# Designing a minibinder for a bacterial cysteine-rich domain-containing protein

The target is a bacterial cysteine-rich domain-containing protein.

Target sequence: MAIINFSKWAKVTAPLKGLKVAPYYGCQLVRPDGFDDPESPHSLDELVASLGADVVSWPLKARCCGSSLVMSEPELALELINKLLRNAQENGAQCLVTPCPLCQINLDAYQSQVNSRFKTRYNLPVLFLTQLMGIALGIAPDALGLQRNIVSPMRVLAPYL

Starting binder: YEEEEVEKYFKYFEENGSKNEYDEYHFEIDKKLFEKAKNSDNRELFRLVVRIIYFELRIIKLI

A model of the two together, with the target as the first chain:
Amino acid sequence: MAIINFSKWAKVTAPLKGLKVAPYYGCQLVRPDGFDDPESPHSLDELVASLGADVVSWPLKARCCGSSLVMSEPELALELINKLLRNAQENGAQCLVTPCPLCQINLDAYQSQVNSRFKTRYNLPVLFLTQLMGIALGIAPDALGLQRNIVSPMRVLAPYL
Amino acid sequence: YEEEEVEKYFKYFEENGSKNEYDEYHFEIDKKLFEKAKNSDNRELFRLVVRIIYFELRIIKLI
């Protein structure tokens, strides 16, 4: 499997200008079969920047989301999710984006449980990378399934739709 | 290579439907993005979109 370098592409003219996006690699993107260098992951950052978004720099972007722990260690999984959401929000994220489908659902679906358990008020949309790219390319929101995200992204994304 | 696998997945899904709850949600998104990129005059964009969809399919063990 070839390693993809997210070089600049397309005549995209900053369609997401001003949107503060935290790229979330999780552990899958940086594994040996992933898109990126495990020691210094940056390819997702470059892609998000190429869409015109403001890339959030955050330390936990390559940490696991705990999706494998939800069944056996549910409290630990919620703690991991809480740390990820807090770190992204503290660094200014309006939303997260990830190419990992398991990470997306884990961070999206468990926000209400994290809020209840840790007495927080996260409302941080978690987008599939394909959703973010679709917005930048002018695909209609309902064709991108934005209404199916558990934490609604519509308020954050409204200026770009 | 990756494009062929993605197209094979799309054809399989159209013929057989979803094998799990995840596929239907993603199929709609992936299909729309794939077609938009394929019909563009931007070959690098299309290649990138194919790579992303291929990565997703590997994560959920559909390929």

All structures here are computed, and every effect on binding is inferred from those models rather than measured.

## The binder's second and third helices

Step 1. What happens when the starting binder takes K36E, E44Q and I52V together?

Prediction: The modelled interaction gets weaker. Binder K36, on helix 2, lies against target L137 and I139 and hydrogen-bonds to the L137 backbone, whereas glutamate holds no contact. On helix 3, V52 still meets target L129 and M133, and position 44 stays free. The binder shifts, losing contacts with target Q28, P101 and L102. Losing the lysine may matter, but is not tested separately.

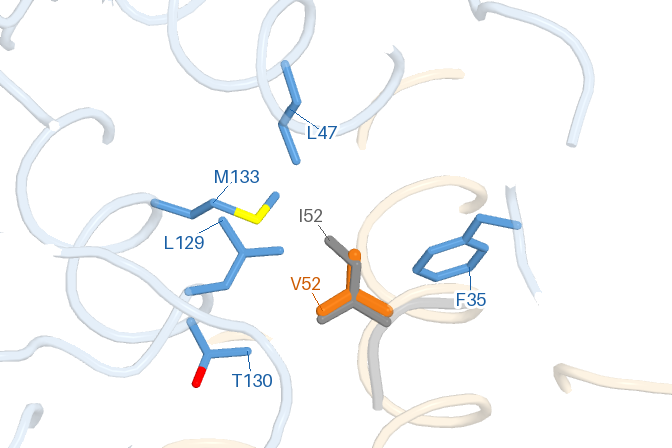
Binder I52V near target L129 and M133, with the old side chain gray, the new one orange and target residues blue. In every panel, a dashed line is a polar contact in that particular model; the description keeps to bonds found in a majority of the models.

Step 2. How does the binder fare with H26L alone, on helix 2?

Prediction: It comes out behind the running best, still the starting design. Binder H26 rests against target P101 and F128. Leucine is chemically plausible beside these nonpolar residues, but this variant cannot be placed reliably on the target, so contacts cannot explain the result.

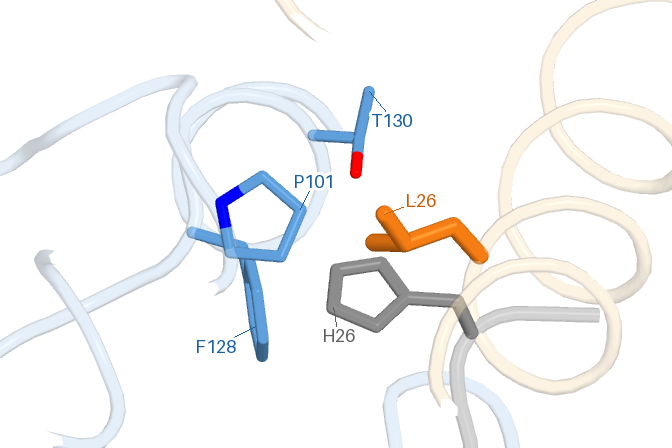
Binder H26L beside target P101, F128 and T130.

Step 3. What do E44I, L45V and E56Q do to helix 3?

Prediction: The modelled interaction weakens. Binder I44 gains a contact with target I4, V45 keeps target W9 but trades L137 for F6, and Q56 moves from target P101 to P99. The binder settles differently, and despite some new contacts, its Y25 loses a hydrogen bond to target N149 and its I29 leaves target F128 and Q131. The gains may not repay that disturbance of helix 2.

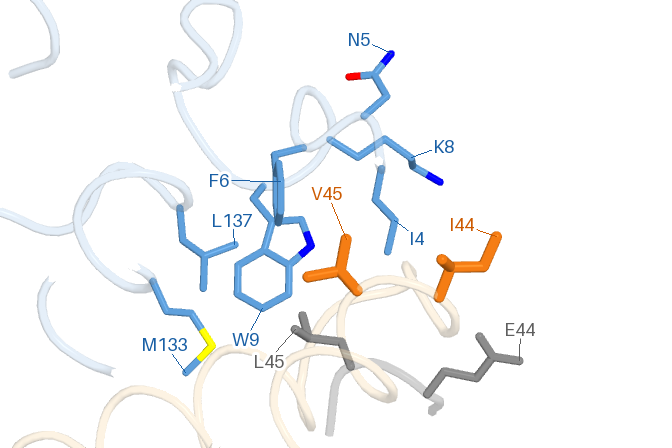
Binder L45V and E44I near target I4, F6, W9 and L137.

Step 4. What follows from L45K, R51I and Y54F on the same helix?

Prediction: This variant falls far behind in the prediction, with no dependable binding position. In the running best, binder L45 sits against target W9 and L137, R51 only grazes the target, and Y54 makes no lasting contact. A charged lysine on that hydrophobic patch is a reasonable suspect, though the companion substitutions may contribute.

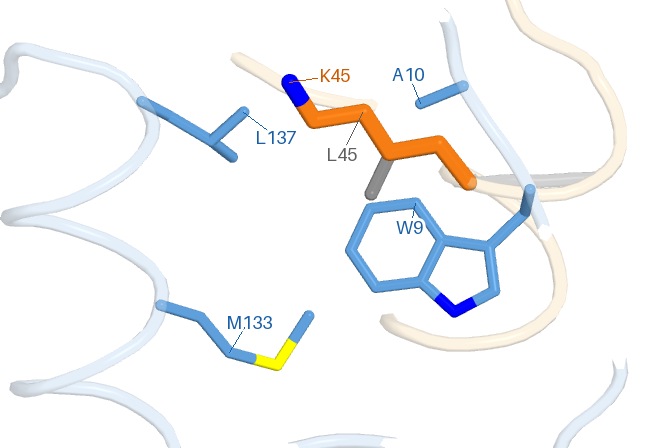
Binder L45K, overlaid on the running best's pose, near target W9, M133 and L137.

## The target-facing side of helix 3

Step 5. What is the effect of L48W?

Prediction: The modelled interaction is about as strong as before, and the substitution is not kept. Binder L48 touches target I4, F6, L47 and M133. Tryptophan keeps I4 and reaches F35 in place of the others. Meanwhile, binder F55 gains target C100 and binder I29 loses target F128. One set of largely nonpolar contacts seems to substitute for another.

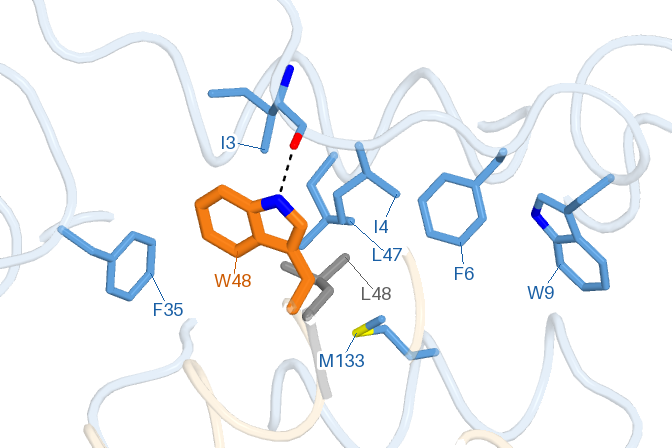
Binder L48W among target I4, F6, F35, L47 and M133.

Step 6. How do E44N, L48K and I52F perform together?

Prediction: They come out behind. Binder position 44 remains out of contact, and K48 retains only target L47. The larger F52 keeps target L129, gives up M133 and reaches L29, S43, L44, L47 and P99. The binder moves, separating its Y25 from target F128 and N149, and its H26 from target P101. Added bulk or a charge among hydrophobic residues could be responsible. Either way, a well-connected side chain does not guarantee a better interface.

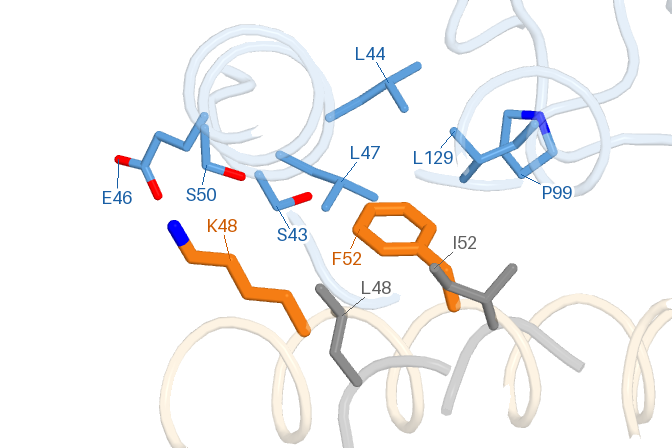
Binder I52F and L48K near target L44, L47, P99 and L129.

Step 7. What does I59V do near the end of helix 3?

Prediction: The modelled interaction barely changes, so the running best stands. Binder I59 contacts target Q28, P101 and L102. Valine, shorter by one carbon, retains P101 and L102, suggesting that the reach to Q28 contributes little.

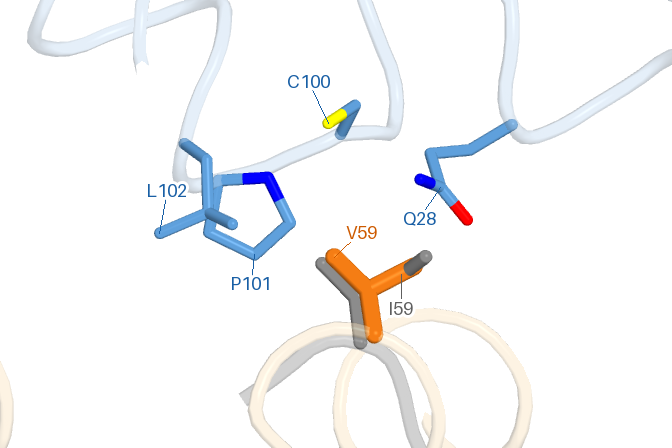
Binder I59V beside target Q28, P101 and L102.

Step 8. Where do E28S, L48Y and F55Y leave the design?

Prediction: The modelled interaction is weaker. Binder position 28, on helix 2, only brushes target A143 with either side chain. Y48 keeps just target I4. Binder F55 nestles among target Q28, L29, F35 and P99, but Y55 holds only F35, and binder I59 also leaves target Q28. Tyrosine's hydroxyl may fit these mostly nonpolar sites poorly, though neither tyrosine is tested alone.

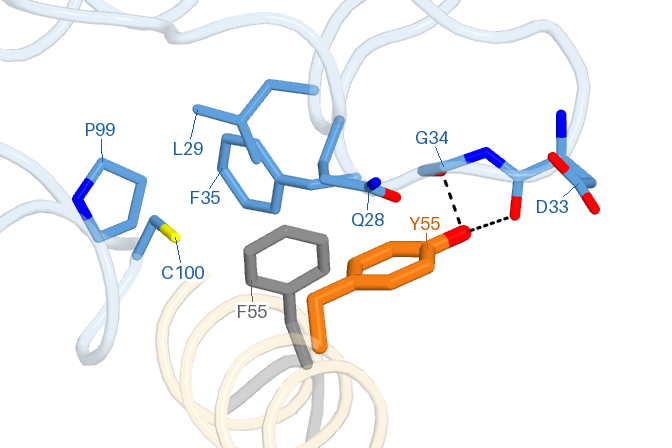
Binder F55Y among target Q28, L29, F35 and P99.

## Around target P101, M133 and F35

Step 9. What happens when K8D, H26L and I52V are combined?

Prediction: The modelled interaction gets stronger, and this becomes the running best with all three substitutions. Binder position 8, on helix 1, has no lasting target contact before or after. L26 meets target P101 and F128, as histidine did, and V52 meets target L129 and M133, as isoleucine did.

These unchanged partners do not explain the gain. H26L came out behind alone, and I52V did so in other company, so their value appears to depend on the surrounding sequence.

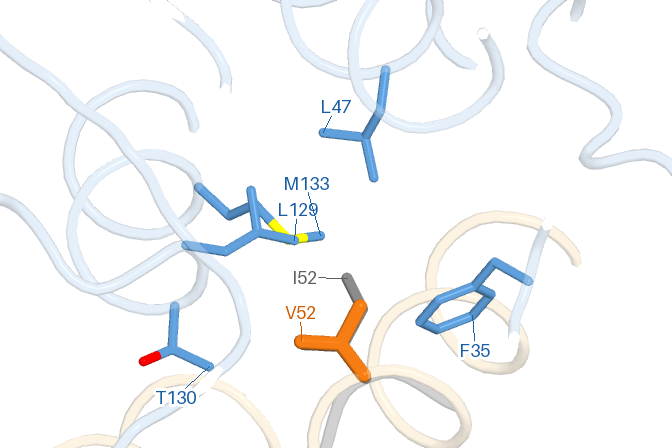
Binder I52V near target F35, L47, L129 and M133.

Step 10. How does L33M on helix 2 compare with the running best?

Prediction: The two are about level, and leucine stays. Binder L33 touches target T130 and M133. The longer, flexible methionine leaves T130 and extends to L137 and I139. As the binder shifts, its L26 and D30 pick up target T130, but its Y22 loses target I105 and a hydrogen bond to the P101 backbone, and its Y25 loses target F128. Gains and losses seem to cancel.

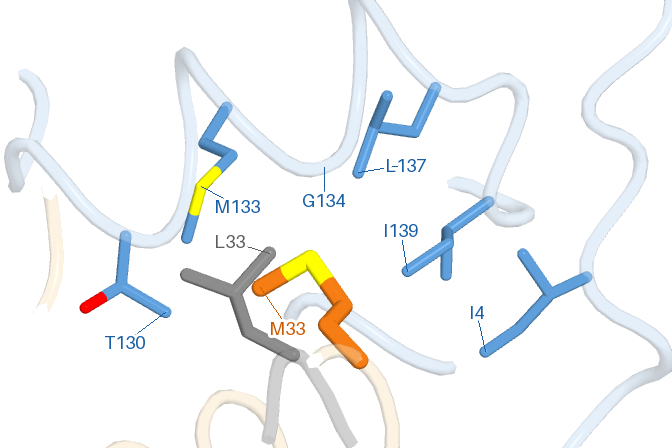
Binder L33M near target T130, M133, L137 and I139.

Step 11. What comes of R51Y on helix 3?

Prediction: There is no clear change in the modelled interaction, and arginine is retained. Binder R51 now lies against target F35. Tyrosine keeps that contact and adds target M1. Both side chains can rest against an aromatic ring, and touching the target's chain end apparently adds little.

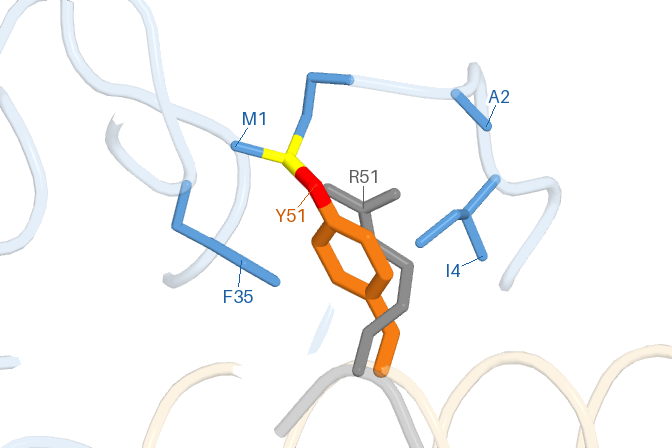
Binder R51Y near target M1, I4 and F35.

Step 12. What is the result of I60F at the end of helix 3?

Prediction: The variant comes out behind. Binder I60 touches target P101, and phenylalanine adds L102. However, binder Y22 loses target I105 and its hydrogen bond to the P101 backbone, while binder L26 loses P101 too. The ring probably crowds a spot that both helices share.

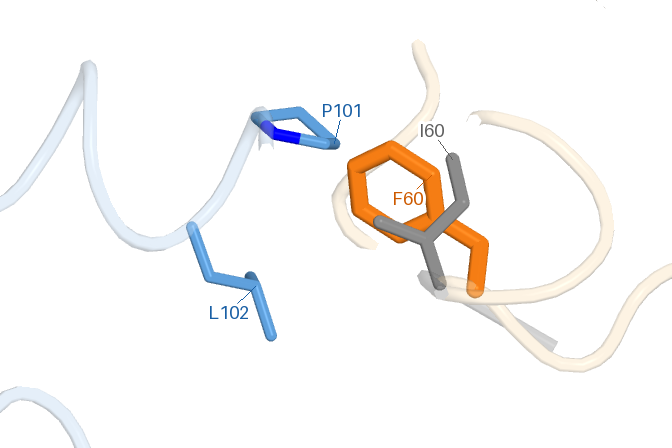
Binder I60F beside target P101 and L102.

Step 13. What about I59T, just next door?

Prediction: The modelled interaction strengthens, and T59 joins the running best. Like valine earlier, threonine keeps target P101 and L102 while giving up Q28. It resembles valine in shape but carries a hydroxyl, which might suit a partly exposed position. No new hydrogen bond to the target appears, and valine was tried in a different background, so the cause remains uncertain.

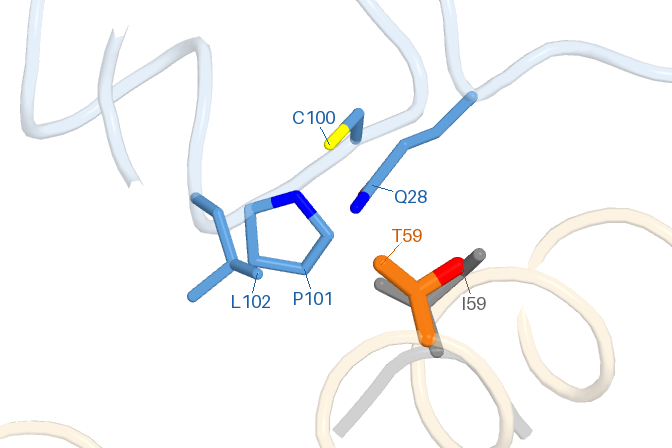
Binder I59T beside target Q28, P101 and L102.

## The connecting loop and the aromatic contacts

Step 14. What do S40I, N42D and E44N do in and beside the loop joining helices 2 and 3?

Prediction: This design comes out ahead and becomes the running best, carrying all three forward. Binder S40 has no stable partner, whereas isoleucine reaches target V12 and L137, although binder L45 lets go of L137. Position 42 goes from grazing target I4 to grazing W9, and position 44 stays free. The new hydrophobic contact from the loop is a plausible source of the gain, but is not isolated.

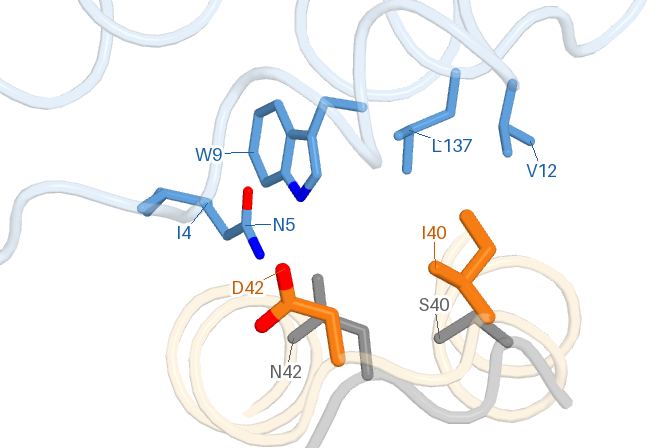
Binder N42D and S40I near target I4, W9, V12 and L137.

Step 15. How does the binder respond to Y25H, A37V and F55M?

Prediction: The modelled interaction gets weaker. On helix 2, histidine preserves binder Y25's contacts with target F128, G145 and R148 and its hydrogen bond to N149, but loses those to Q131 and the G145 backbone. Binder position 37 goes from no contact to skimming target L137, which binder I40 leaves. M55 keeps target F35 but loses L29, G34 and P99. New hydrogen bonds to target Q104, T130 and R148 apparently cannot offset these losses.

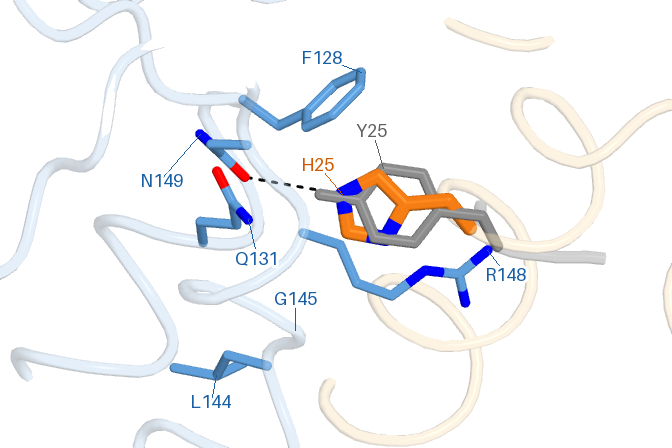
Binder Y25H near target F128, Q131, G145, R148 and N149.

Step 16. What happens with K32R, I40T and F55L?

Prediction: The modelled interaction becomes much weaker. Binder R32, on helix 2, touches target A143 just as lysine does. The more polar T40 loses target V12 and L137, and L55 keeps target L29 and F35 but misses G34 and P99. Binder L45 regains target L137 and binder T59 reaches target C100. Thinning two hydrophobic contact sites at once may explain the drop, though their shares cannot be separated.

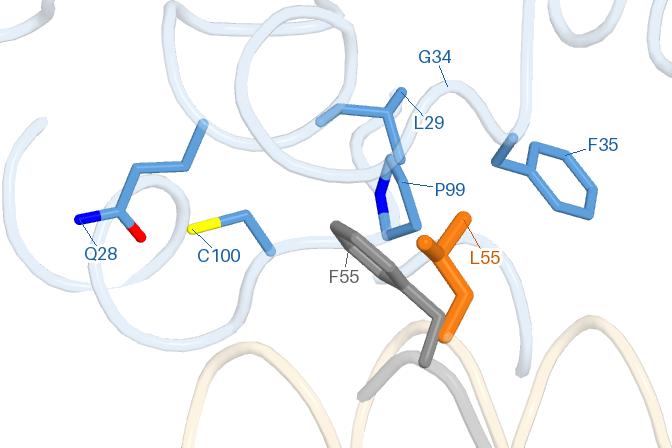
Binder F55L among target L29, G34, F35 and P99.

## The whole interface

The best design overall comes from step 14 and carries K8D, H26L, S40I, N42D, E44N, I52V and I59T. It is far ahead of the start in the prediction, with a confidently modelled interface.

Final binder: YEEEEVEDYFKYFEENGSKNEYDEYLFEIDKKLFEKAKNIDDRNLFRLVVRVIYFELRTIKLI

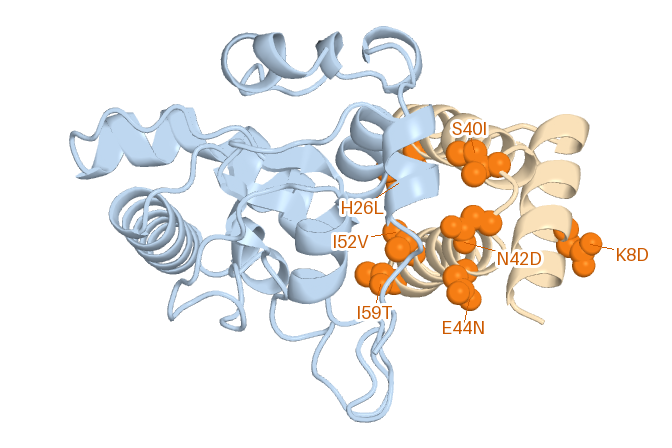
The final complex, with the target pale blue, the binder pale orange and side chains that differ from the start as orange spheres.

What does this target want from a binder? On helix 2, the predictions favor tyrosines at 22 and 25, which lie against target F128 while hydrogen-bonding to the target's P101 backbone and to its Q131, G145 and N149, respectively. Binder L26, I29 and L33 cover target P101, F128, T130 and M133, with L26 favored only in combination. Binder E28 forms a salt bridge with target R148, and binder K36 reaches target L137 and I139.

In the loop, the predictions favor a hydrophobic residue at 40, facing target V12 and L137. Along helix 3, they favor nonpolar side chains at 45, 48 and 52, against target W9, L47, L129 and M133. Phenylalanine is preferred at 55, where every replacement tried loses target P99. Beside target P101, threonine suits binder position 59 and isoleucine suits 60.

The predictions argue against a bulky ring at 60 and, less firmly because other substitutions came along, against lysine at 45 or 48, glutamate at 36 and phenylalanine at 52. Above all, they discourage gaining local contacts at the cost of pulling helix 2 away from target P101 and F128.